# Exploring a minibinder interface with the lineage-specific thermal regulator protein

The binder covered a surface of the lineage-specific thermal regulator protein where helices meet strands. Aromatic rings, glycines and a proline lay there among several arginines and a lysine. All structures and binding effects described here were computed, and however plausible, none was measured.

Target sequence: MTVDPGPGSLVQGTLHMLILKTLTLEPLHGYGIGVRLEQISDGGCRVNGGSLFPALSRLERDGLIRGEWRVTENNRRAKYYHLTPQGRAQLKRETRQWEAQTTAIARILAATPGQV

Starting binder sequence: SLEEIFDRLVDEAAEEFGNEKAAEFLREELKDILADIKEEDDDFTEEELKDFAEQIFWHAWDMFQ

The 65-residue binder set its second helix against target Y31, G50, F53 and P54. The following loop met target R58 and R61, and the third helix ran across target F53 to the strands bearing W69, K79 and Y81. Each variant was built on the incumbent, the best design so far, and compared with it. Changed residues always belong to the binder.

## D43E and F52Y

D43 grazed target R61, while F52 rested on target F53 and S57. Predicted binding was reduced. E43 made a backbone hydrogen bond with target R61 and Y52 added a hydrogen bond to S57, but the third helix lost packing on target R76, R77 and Y81, possibly outweighing those gains.

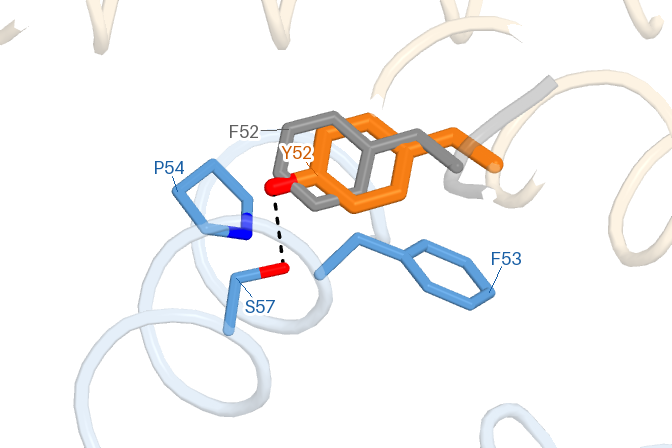
F52Y beside target F53, P54 and S57, with the old side chain gray, the new one orange and target residues blue. Throughout, dashed lines are the polar contacts of just the one model drawn; a bond that most other predictions lack is treated as absent in the text.

## E54W and Q55Y

E54 touched target W69 and formed a salt bridge with R77. Q55 nestled among target F53, W69, K79 and Y81, hydrogen-bonding to the last. The modelled interaction became much weaker. W54 found no stable partner, and Y55 shifted toward target H29, G30 and Y31. The ring probably did not fit where glutamine had sat.

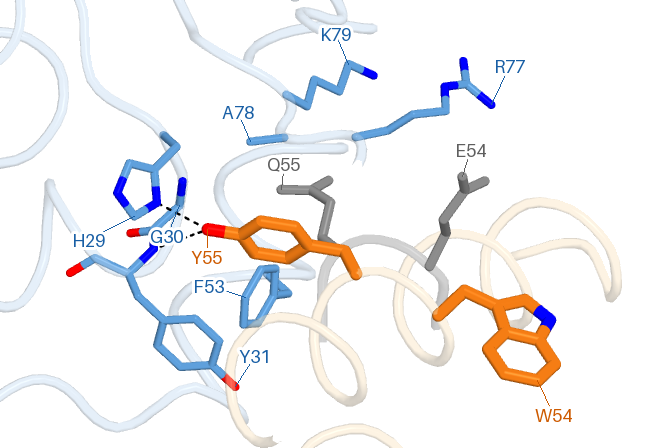
Q55Y and E54W with target residues including H29, Y31, F53 and R77.

## I33V and D42Y

I33 covered target G50, F53 and P54, and loop residue D42 paired with target R58. This variant reduced predicted binding. V33 made only glancing contacts and Y42 none that lasted. Target R58 lost its salt bridges to binder D36 and D42, which a new one from E40 may not have offset.

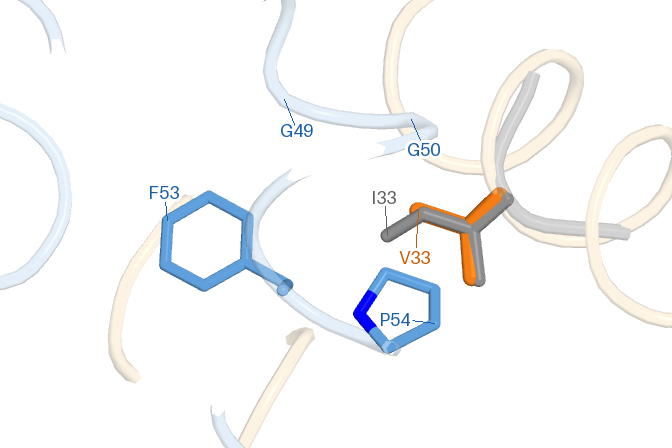
I33V beside target G49, G50, F53 and P54.

## E48L and W58I

In the third helix, E48 formed a salt bridge with target R61, and W58 lay against target R76 and R77. The modelled interaction weakened. L48 touched target S57 instead, and I58 kept only R77. Losing either the charge pair or the broad ring could have been responsible.

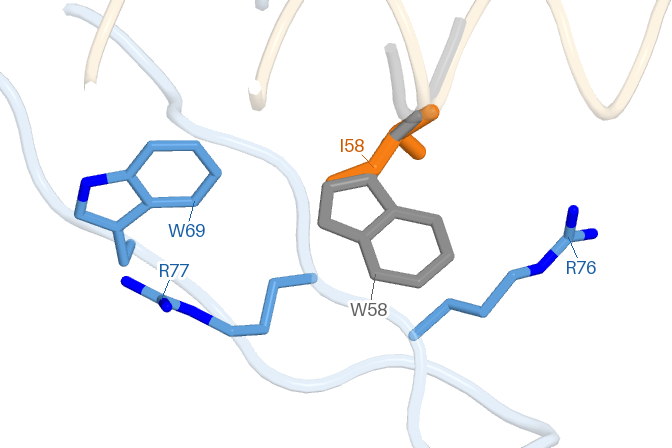
W58I near target W69, R76 and R77.

## Q55W and I56F

Q55 held its hydrogen bond to target Y81, and neighbouring I56 contacted target Y31 and F53. Predicted binding fell sharply, and the binder could not be placed reliably. Two adjacent large rings may have overcrowded this aromatic patch.

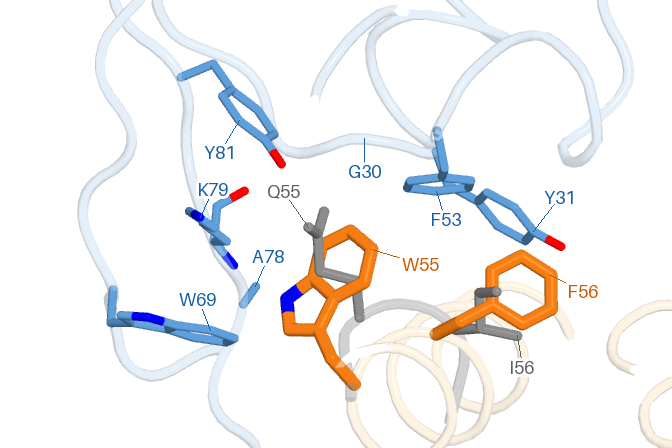
Q55W and I56F with target residues including Y31, F53, W69 and Y81.

## E29M and F52R

E29 hydrogen-bonded to target Y31, and F52 sat on target F53 and S57. The result was a far weaker modelled interaction, with no trustworthy arrangement of the complex. Placing a charge against target F53, on an already basic surface, was a plausible cause, though E29M may have contributed.

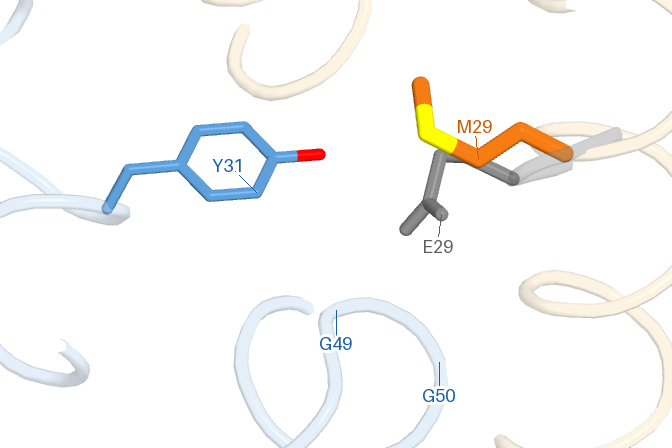
E29M, overlaid on the earlier design's pose, near target Y31, G49 and G50.

## D42I and D43G

In the loop, D42 paired with target R58 and D43 brushed target R61. Predicted binding dropped. G43 gained a backbone hydrogen bond with R61, but I42 scarcely reached R58, and binder D36 also lost its salt bridge there. As with D42Y, this suggested that the acid was useful.

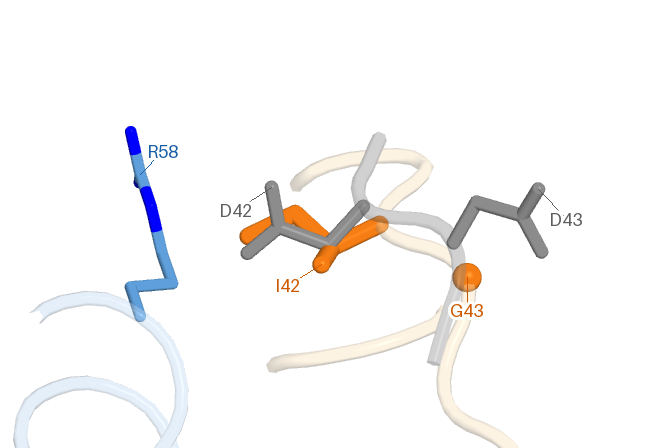
D42I and D43G beside target R58.

## I56L and Q65I

I56 lay on target Y31 and F53, whereas terminal Q65 had no lasting contact. Predicted binding was essentially unchanged, and the incumbent stayed. L56 kept both partners and I65 remained free, so the aromatic patch appeared to accept either aliphatic shape.

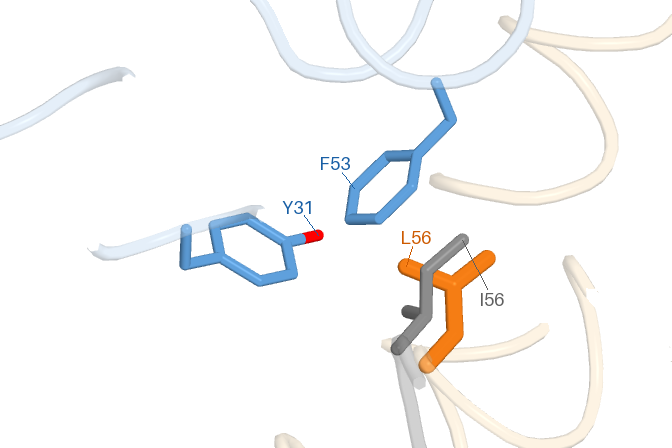
I56L against target Y31 and F53.

## E29R and D51Q

E29 bonded to target Y31, and D51 formed a salt bridge with target K79. The modelled interaction weakened greatly, leaving no dependable pose to inspect. Removing two acids and adding an arginine probably suited the positively charged site poorly.

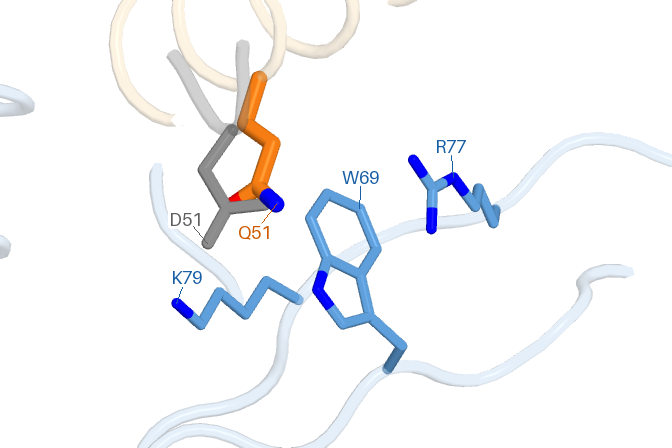
D51Q near target W69, R77 and K79.

## D36N and W61R

D36, in the second helix, touched target P54 and paired with R58, while W61 leaned on target R76. Predicted binding improved, and this variant became the incumbent. N36 settled against target G50, and the binder's new R61 only skimmed R76. Elsewhere, binder D43 gained a backbone hydrogen bond with target R61, and W58 reached target W69. A subtle reseating may have helped, but neither change could be credited alone.

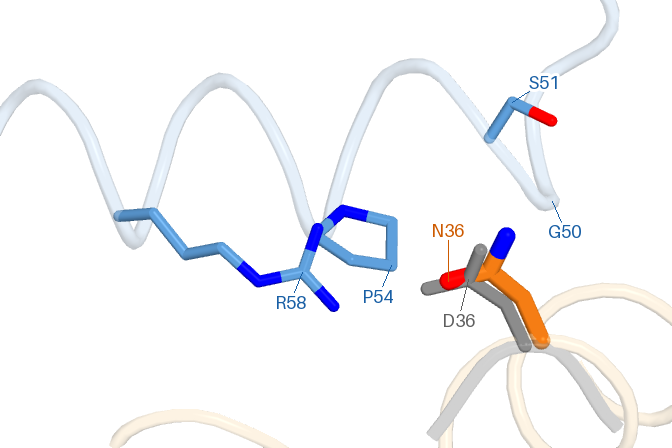
D36N beside target G50, S51, P54 and R58.

## F44E and R61F

Loop residue F44 had spanned target P54, S57, R58 and R61, and binder R61 lightly touched target R76. The pair of changes weakened the modelled interaction. E44 hydrogen-bonded to target S57 and paired with target R61, and F61 packed against R76, but binder D42 lost its bridge to R58. The new polar bonds apparently could not replace the ring's broad packing.

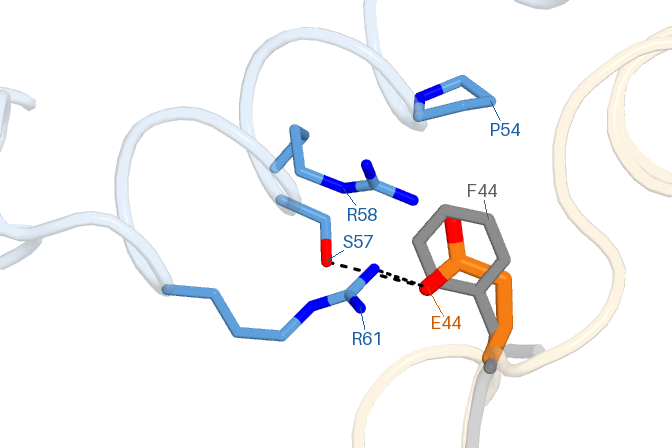
F44E among target P54, S57, R58 and R61.

## D32S and F52I

D32 just reached target G50 from the second helix, and F52 contacted target F53 and S57. The modelled interaction grew stronger, and both changes were carried forward. S32 remained marginal, and I52 touched only F53. Binder N36 gained packing on target P54 and E40 on R58, although other contacts lapsed, including the bridge from binder E54 to target R77. A smaller nonpolar residue at 52 perhaps let the helices settle better, though its effect was not isolated.

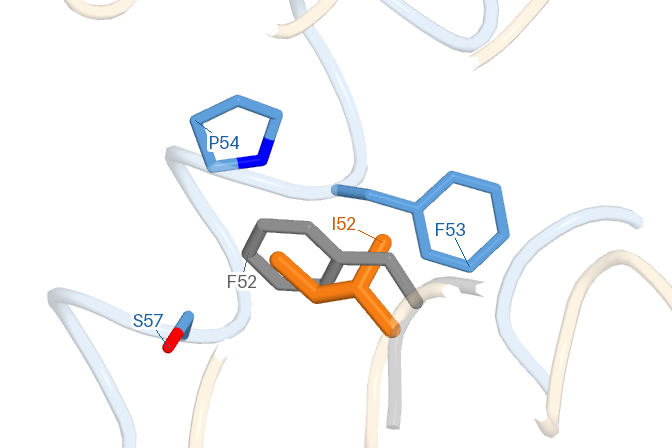
F52I beside target F53, P54 and S57.

## I5F and E40N

I5, in the first helix, had no steady partner on the target, and E40 rested against target R58. Predicted binding held level, so neither change was kept. F5 stayed out of contact and N40 hardly met R58, while binder F44 regained target R61. The packing at position 40 seemed dispensable.

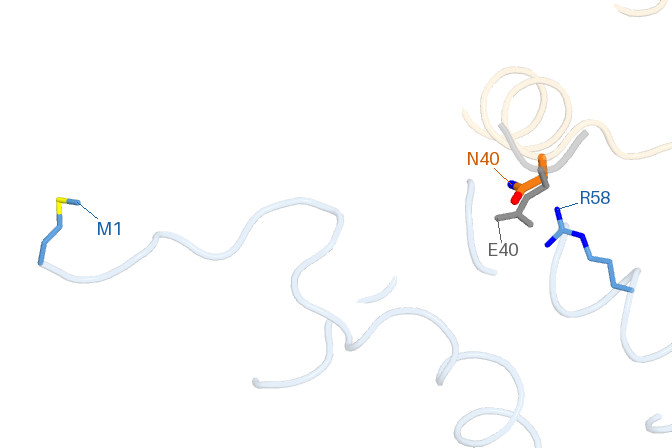
E40N with target M1 and R58.

## F25Y and E54L

F25 lay against target Y31, and E54 against target W69. There was no appreciable shift in predicted binding, and the incumbent stood. L54 preserved the W69 contact, Y25 only brushed Y31, and binder E29 lost its hydrogen bond to Y31. That bond was therefore probably not essential in itself.

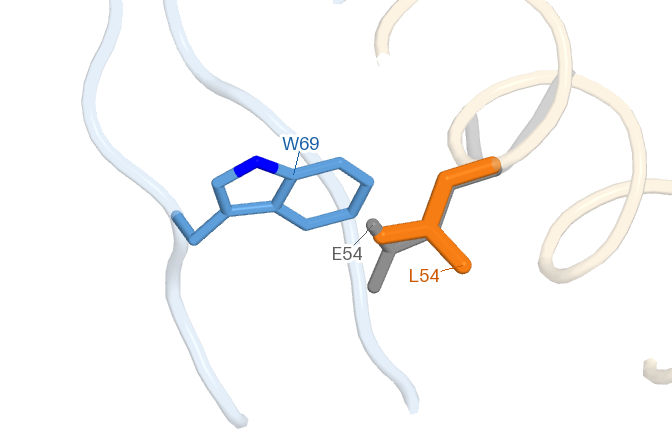
E54L against target W69.

## E29F and E40F

E29 supplied the hydrogen bond to target Y31, and E40 contacted target R58. Predicted binding declined. F29 packed against target Y31, G49 and F53, but binder F25 and I56 both lost Y31, and F40 made little contact with R58. The new ring at 29 may have displaced useful packing, and losing two acids may have added to the cost.

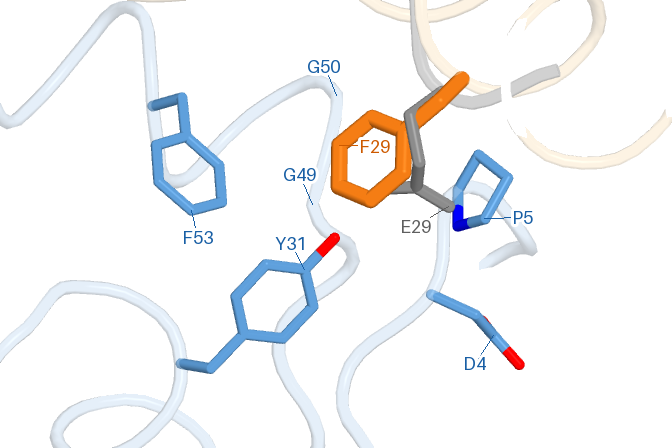
E29F with target residues including Y31, G49 and F53.

## I33V and W58F

I33 now sat on target G50 and P54, and W58 on target W69 and R77. The modelled interaction was about as strong as before, leaving the incumbent in place. Both smaller residues kept their partners. This hinted that D42Y had caused the earlier loss alongside I33V, although the surrounding design had since changed.

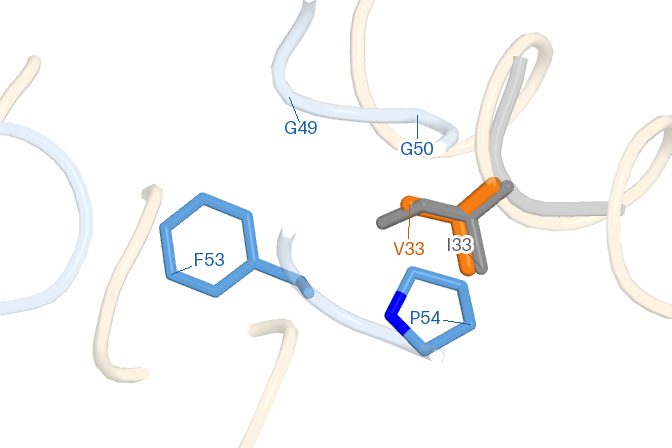
I33V near target G49, G50, F53 and P54.

## E48M and Q55N

E48 paired with target R61, and Q55 fitted among target F53, W69, K79 and Y81. Predicted binding was reduced. M48 packed against target S57 and R61, and binder D42 lost both of its salt bridges. N55 kept F53 and the Y81 hydrogen bond but no longer reached W69 or K79. Lost charge pairing and the shorter amide were both plausible causes.

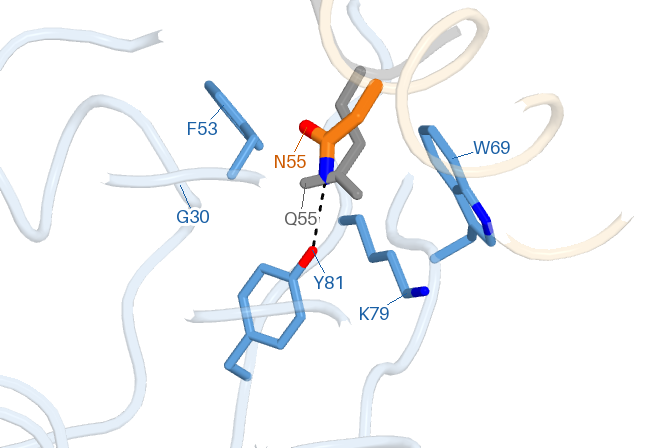
Q55N among target G30, F53, W69, K79 and Y81.

## The final design and what the target favors

The best design carried D32S, D36N, F52I and W61R. Its predicted binding was greatly improved over the start, and its interface was modelled with confidence.

Final binder sequence: SLEEIFDRLVDEAAEEFGNEKAAEFLREELKSILANIKEEDDDFTEEELKDIAEQIFWHARDMFQ

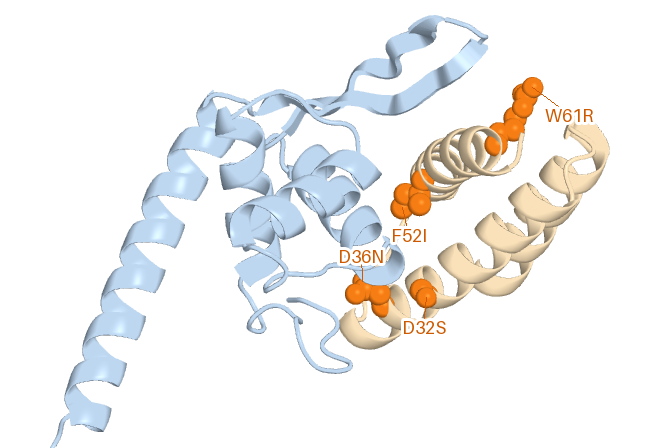
The final complex, with the target pale blue, the binder pale orange and side chains that differ from the start as orange spheres.

Because changes came in pairs, preferences at single positions remained inferences. The predictions favored moderately sized nonpolar side chains at binder positions 33, 52 and 56, covering target Y31, G50, F53 and P54. Valine was tolerated at 33 in the later design, as was leucine at 56 in the starting one. They also favored glutamine at binder 55, reaching target Y81, a phenyl ring at 44, and an aromatic residue at 58 against target W69 and R77.

Around that centre, the predictions favored binder acids at 42, 48 and 51, facing target R58, R61 and K79, and glutamate at 29 beside target Y31. Not every acid was needed, since small neutral polar residues at 32 and 36 accompanied the gains. The changes to avoid were large rings at 55, tyrosine or arginine at 52, a charge at 44, and hydrophobic replacements for the acids at 29, 42 and 48, even where these made new contacts.